# Mutations in a nanobody against a putative Se/S carrier protein-like domain

The starting design was a 118-residue nanobody (VHH) modelled against a putative Se/S carrier protein-like domain-containing protein from Bacillales. Its CDR1, CDR2 and framework sat against a helical surface of the target, while CDR3 lay across neighbouring strand and loop residues. All structures and binding effects described here were computed, and none was measured.

Target sequence, which may be one domain of the protein: MDEELLIAFDSTQQALRAEMLLEYAGIEIDIFPTPKEITAGCAMSIQFFRGALGEVRKIVEEQSVEIRGIFREMEEGGYALIGEKEGLDE

Starting design: EVQLVESGGGLVQPGGSLTLSCAASGSISSLDVMAWYRQAPGKKRELVAGITRGGGTEYMDSVKGRFTISRDNAKNSVYLQMNSLRAEDTAVYYCAALRIDYTVERYWGQGTLVTVSS

Co-folded model of the target and the binder:
Amino acid sequence: MDEELLIAFDSTQQALRAEMLLEYAGIEIDIFPTPKEITAGCAMSIQFFRGALGEVRKIVEEQSVEIRGIFREMEEGGYALIGEKEGLDE
Amino acid sequence: EVQLVESGGGLVQPGGSLTLSCAASGSISSLDVMAWYRQAPGKKRELVAGITRGGGTEYMDSVKGRFTISRDNAKNSVYLQMNSLRAEDTAVYYCAALRIDYTVERYWGQGTLVTVSS
Repeated sequence: MDEELLIAFDSTQQALRAEMLLEYAGIEIDIFPTPKEITAGCAMSIQFFRGALGEVRKIVEEQSVEIRGIFREMEEGGYALIGEKEGLDE
Repeated sequence: EVQLVESGGGLVQPGGSLTLSCAASGSISSLDVMAWYRQAPGKKRELVAGITRGGGTEYMDSVKGRFTISRDNAKNSVYLQMNSLRAEDTAVYYCAALRIDYTVERYWGQGTLVTVSS
């Protein structure tokens, strides 16, 4: 099954902007409360399936969306930042 | 609990204008985002415009320059000024409000129909 990933933000305006861009691109997303384990300035995060990671990264870069990072949930709990090279193997 | 009541929808010719209003009531402290969504028949709901508590605004590309969202925090109301309307803007428009802290609390209005037709 496809893993769900999380985009965290430091700005609610940037989170809202990301939601609009991703929905316009047809990417399935949901609004998710930023987990306390993630140090971020905004309580609004965006959840999406890993299969869309390449497209999400492209949109964020091309549209200059400011994000805190993209995270995956650890098996035992907590969240780990996804490195820039993770997802290039798609 | 939060109640959202939209108004201002109707029938308008292409090139015309409408102003949508949405009033929030109930337990309305700390609404972080107010926004307008729309849904045309047979299509997915899409976010049209949003405004943050601090006044930051965002618009979908197809409405930029034509639509303006504004918010009156004292009245807990949000407005969508829609100018230069096109047939493609025909949809049911929904007001939404989000309160975000430990959870995401989402509130929806019942919708107001906007029809753009010759």

Numbering is sequential along each chain and follows no antibody scheme. On the helical surface, binder Val33 rested against target Leu16, and binder Thr52 against target Thr12 and Gln13. That glutamine formed hydrogen bonds with binder Glu58 and, through a backbone interaction, with binder Thr57. From the framework, Tyr37 hydrogen-bonded to target Glu19, and Leu47 covered target Glu19 and Met20. In CDR3, Ile100 met target Ala43 and Met44, and Val104 lay along target Ile31, Phe32 and Pro33. All mutations were in the binder, and each mutant was built on and compared with the reference, the best design up to that point.

1. Tyrosine in place of Glu58, with lysine in place of Arg106, was predicted to weaken binding greatly. Besides its hydrogen bond, Glu58 had fitted against target Gln13, Leu16 and Arg17, whereas Arg106 in CDR3 had only grazed target Ile31. The mutant could not be placed reliably on the target, and this comparison did not separate the two mutations.

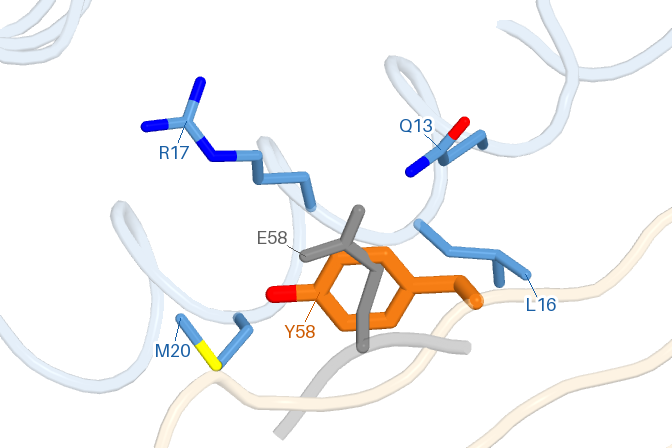
Tyrosine in place of Glu58 near target Gln13, Leu16, Arg17 and Met20, with the old side chain gray, the new one orange and target residues blue. Here and below, any dashes link polar atoms that lie close in one sampled model; only those that persist from model to model count as bonds in the text.

2. Tyrosine in place of Glu58, alone, ranked far lower than the reference. Again no dependable pose emerged, so this mutation was sufficient for a large loss. Glutamate probably suited the site because it could accept a hydrogen bond from target Gln13 while holding a negative charge near target Arg17. Tyrosine is bulkier and uncharged.

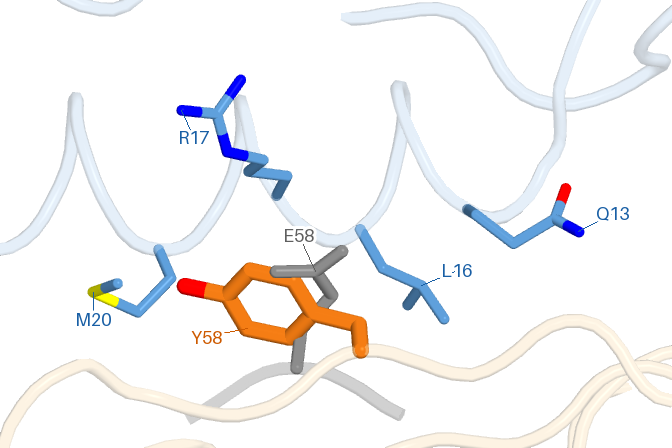
Tyrosine in place of Glu58, shown with target Gln13, Leu16, Arg17 and Met20.

3. With arginine in place of Gly56, predicted affinity decreased. This CDR2 glycine had made marginal contact with target Gln13, and the mutant's placement was uncertain. A long, charged side chain may have crowded the nearby hydrogen bonds or restricted a loop shape that glycine allowed.

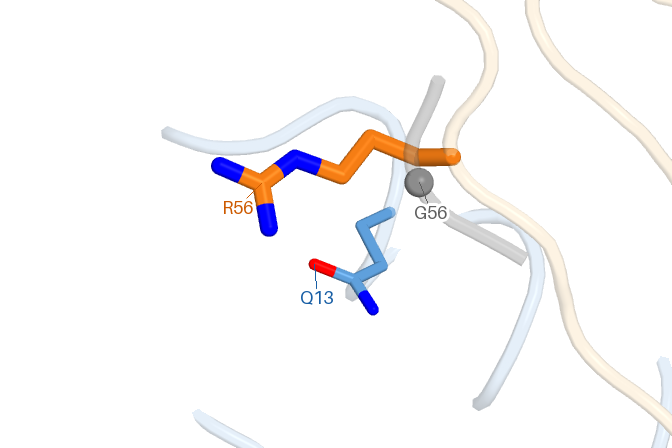
Arginine in place of Gly56, beside target Gln13.

4. Glycine in place of Dose101's aspartate and leucine in place of Arg106 together decreased predicted affinity sharply. Neither CDR3 residue had been prominent at the interface: Asp101 had no consistent partner, and Arg106 only brushed target Ile31. Those contacts did not explain the loss, and the mutant gave no reliable pose to examine.

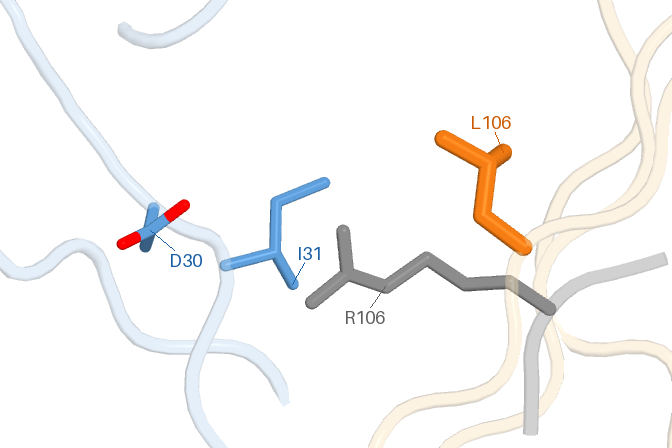
Leucine in place of Arg106, near target Asp30 and Ile31.

5. A mutant with tyrosine in place of Gly50 and phenylalanine in place of Ile100 ranked far lower. Gly50 in CDR2 had lain just within reach of target Leu16, and Ile100 had packed against target Ala43 and Met44. No trustworthy complex was obtained. Either new ring could have been too large for its site.

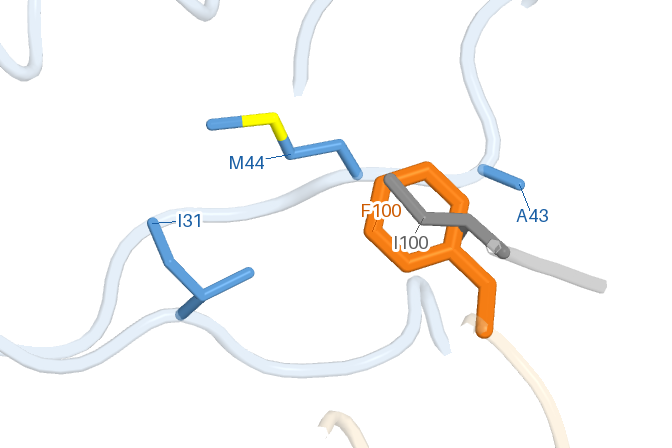
Phenylalanine in place of Ile100, with target Ile31, Ala43 and Met44.

6. Tyrosines in place of both Gly50 and Thr52 were predicted to weaken binding severely. The original small residues had faced the helical surface, Gly50 near target Leu16 and Thr52 against target Thr12 and Gln13. The mutant's pose was unresolved, plausibly because the added bulk held CDR2 away, though neither tyrosine was tested alone.

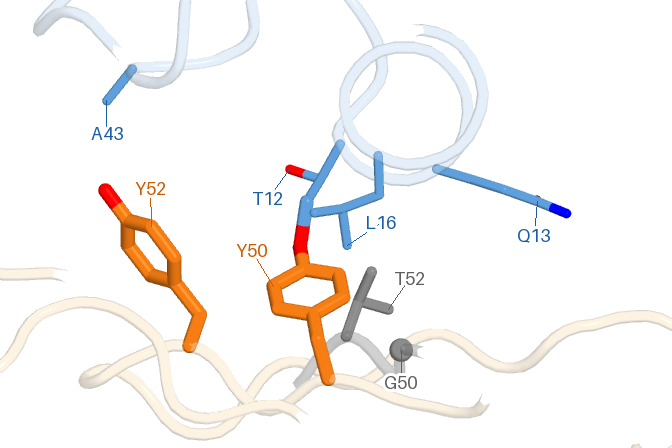
Tyrosines in place of Gly50 and Thr52, with target Thr12, Gln13, Leu16 and Ala43.

7. Aspartate in place of Val33 caused a large decrease in predicted affinity. The CDR1 valine had made a hydrophobic contact with target Leu16, and the mutant could not be positioned with confidence. Burying a carboxylate against leucine would cost it its water without supplying a polar partner, a likely reason for the loss.

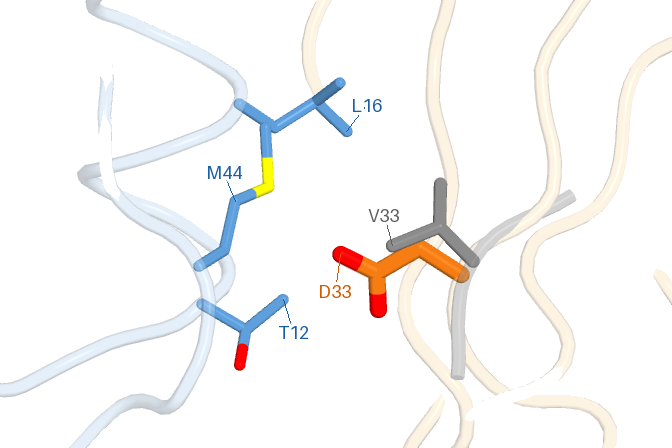
Aspartate in place of Val33, laid onto the reference pose with target Thr12, Leu16 and Met44.

8. Valine in place of Thr52, with serine in place of Asp101, was predicted to strengthen binding, and this mutant became the reference. Val52 kept the contact with target Thr12 but, in this model, not that with Gln13, while Ser101 lightly touched target Pro33. Valine retains threonine's shape with a methyl group for the hydroxyl, which may have suited a partly buried site. Removing the charge at position 101 could equally have contributed.

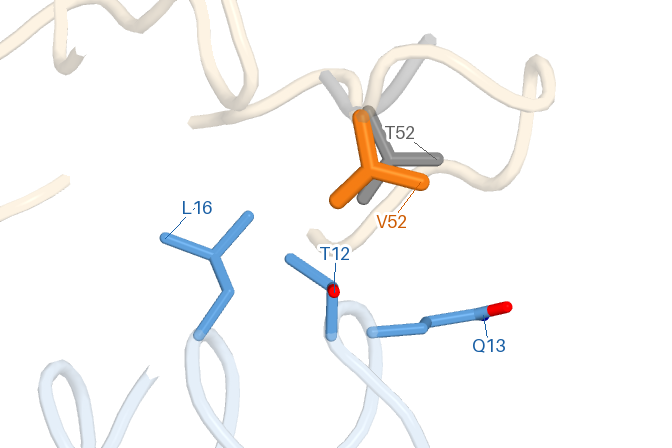
Valine in place of Thr52, with target Thr12, Gln13 and Leu16.

9. Serine in place of Gly56 and isoleucine in place of Val104 gave a mutant that ranked lower. Ser56 made fuller contact with target Gln13 than glycine had, and Ile104 retained target Ile31, Phe32 and Pro33. However, binder Ile100 lost a contact with target Pro33 that it had made in the reference. The larger Ile104 may have displaced it, or serine may have strained CDR2.

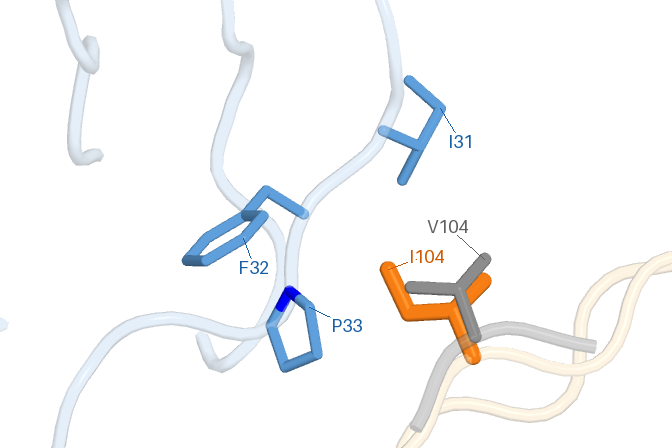
Isoleucine in place of Val104, with target Ile31, Phe32 and Pro33.

10. With arginine in place of Tyr102, predicted affinity increased, and the mutation was carried forward. Both side chains at this CDR3 position only skimmed target Pro33, so direct contacts did not account for the gain. One possibility was that a positive charge complemented the target's net negative charge.

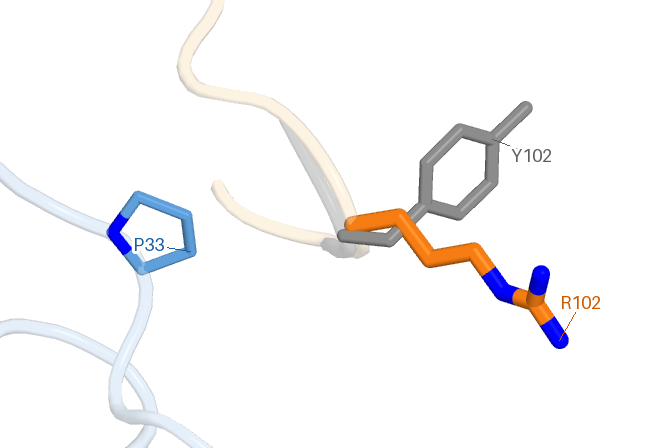
Arginine in place of Tyr102, near target Pro33.

11. Valine in place of Ile100 left predicted affinity about the same, and the reference was retained. Both residues packed against target Pro33, Ala43 and Met44. This nonpolar patch appeared to accept either branched side chain, gaining little from isoleucine's extra carbon.

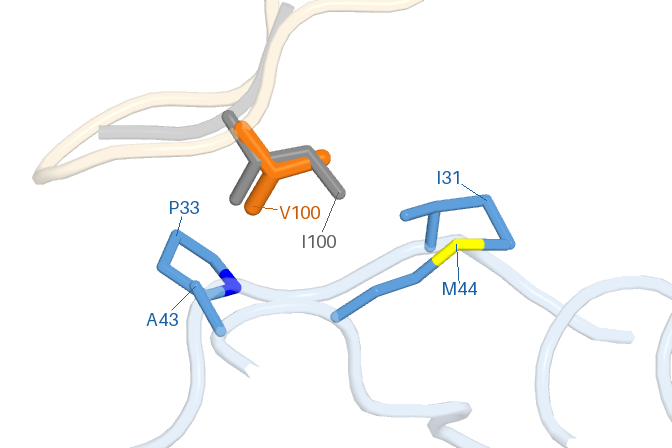
Valine in place of Ile100, with target Ile31, Pro33, Ala43 and Met44.

12. Isoleucine in place of Val52 ranked lower. In the current reference, Val52 reached target Thr12, Gln13 and Leu16, whereas isoleucine kept Thr12 and Gln13 but lost Leu16. That a larger side chain lost a hydrophobic contact suggested a tight site where fit mattered more than added nonpolar surface.

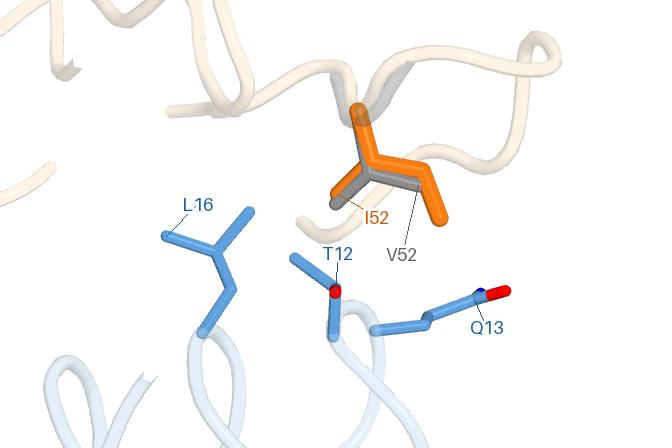
Isoleucine in place of Val52, with target Thr12, Gln13 and Leu16.

13. Isoleucine in place of Val52, combined with tyrosine in place of Arg102, was predicted to weaken binding. Ile52 again lacked the contact with target Leu16. Tyr102 settled against target Lys36, whereas arginine had only grazed target Pro33, but the new contact did not rescue the mutant. The result agreed with the single mutations at both positions.

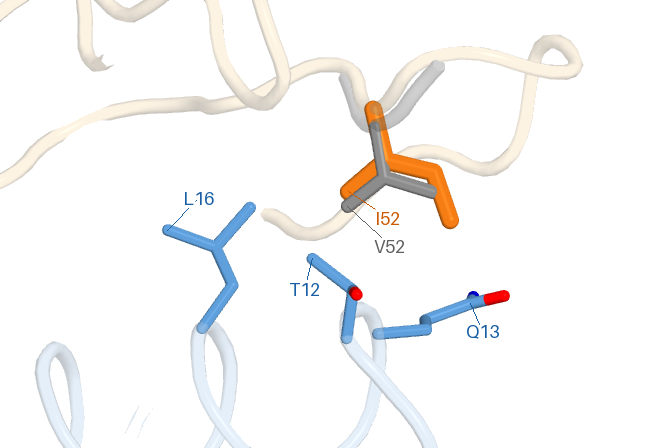
Isoleucine in place of Val52, beside target Thr12, Gln13 and Leu16.

14. A mutant with phenylalanine in place of Leu31 and valine in place of Ile100 ranked higher and became the reference. Val100 preserved the contacts with target Pro33, Ala43 and Met44. Because it had been neutral alone, the gain probably came from Phe31 or from the pairing. Neither leucine nor phenylalanine at this CDR1 position touched the target consistently, leaving the mechanism unexplained.

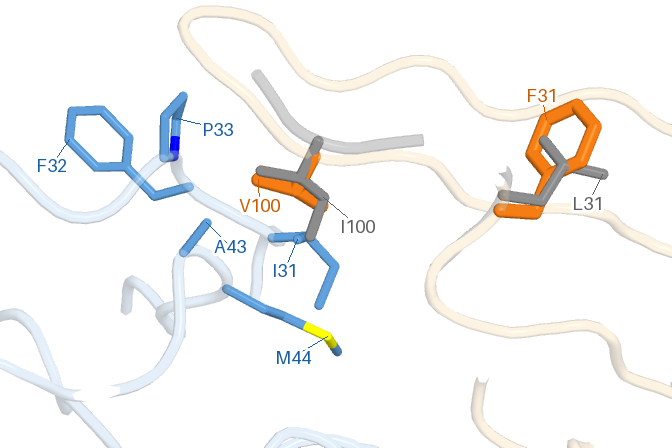
Valine in place of Ile100 and phenylalanine in place of Leu31, with target Ile31, Phe32, Pro33, Ala43 and Met44.

15. With phenylalanine in place of Ile51 and tryptophan in place of Tyr59, predicted affinity decreased steeply. These CDR2 residues had made only glancing contacts, Ile51 with target Leu16 and Tyr59 with target Met20, and the mutant had no well-defined pose. Both positions usually pack within the nanobody itself, so either larger residue might have distorted CDR2.

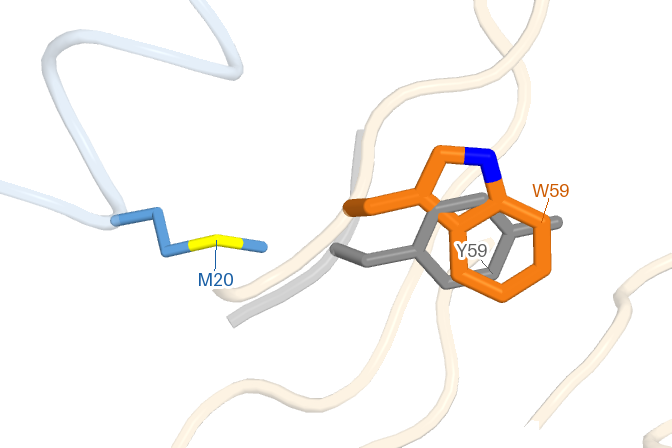
Tryptophan in place of Tyr59, laid onto the reference pose near target Met20.

16. Leucine in place of Phe31 and threonine in place of Val52, both starting residues, together ranked lower. Binder position 31 still had no steady partner, while Thr52 kept target Thr12 and Gln13 but lost Leu16. This was consistent with valine's methyl group fitting against the leucine, although the loss of Phe31 could also have been responsible.

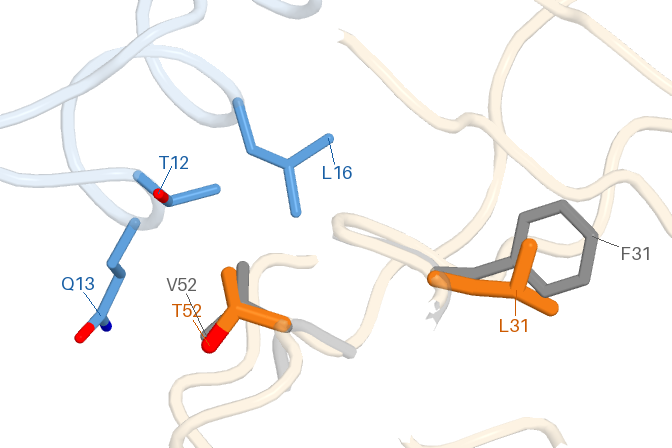
Threonine in place of Val52 and leucine in place of Phe31, with target Thr12, Gln13 and Leu16.

Mutant 14 was the best design overall and ranked far higher than the start, from which it differed by Phe31, Val52, Val100, Ser101 and Arg102. Its confidently predicted interface also showed binder Leu98 against target Met44 and a salt bridge between binder Arg106 and target Glu19.

Final design: EVQLVESGGGLVQPGGSLTLSCAASGSISSFDVMAWYRQAPGKKRELVAGIVRGGGTEYMDSVKGRFTISRDNAKNSVYLQMNSLRAEDTAVYYCAALRVSRTVERYWGQGTLVTVSS

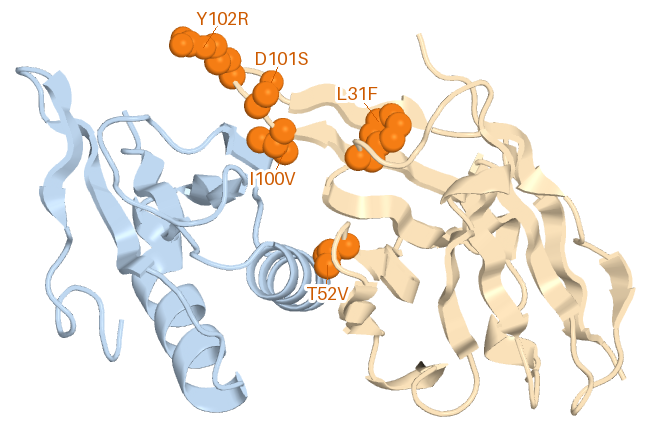
The final complex, with the target pale blue, the binder pale orange and side chains that differ from the start as orange spheres.

On the target's helical surface, the predictions favored compact nonpolar binder residues, Val33 and Val52, against target Leu16, with binder Glu58 and Thr57 hydrogen-bonded to target Gln13. Binder Tyr37, Leu47 and Arg106 engaged target Glu19, though none was mutated alone. On the target patch formed by Ile31, Phe32, Pro33, Ala43 and Met44, they favored branched aliphatic residues in CDR3: valine or isoleucine at 100, alongside Val104. Binder Arg102, and probably Phe31, helped despite little direct contact.

The predictions disfavored aspartate at binder position 33, tyrosine at 58 and isoleucine at 52. Both mutants that replaced Gly56 ranked lower, and every mutant that added or enlarged an aromatic ring in CDR2 ranked far lower. Overall, they favored a close fit of small hydrophobic side chains that left the polar contacts to target Gln13 intact.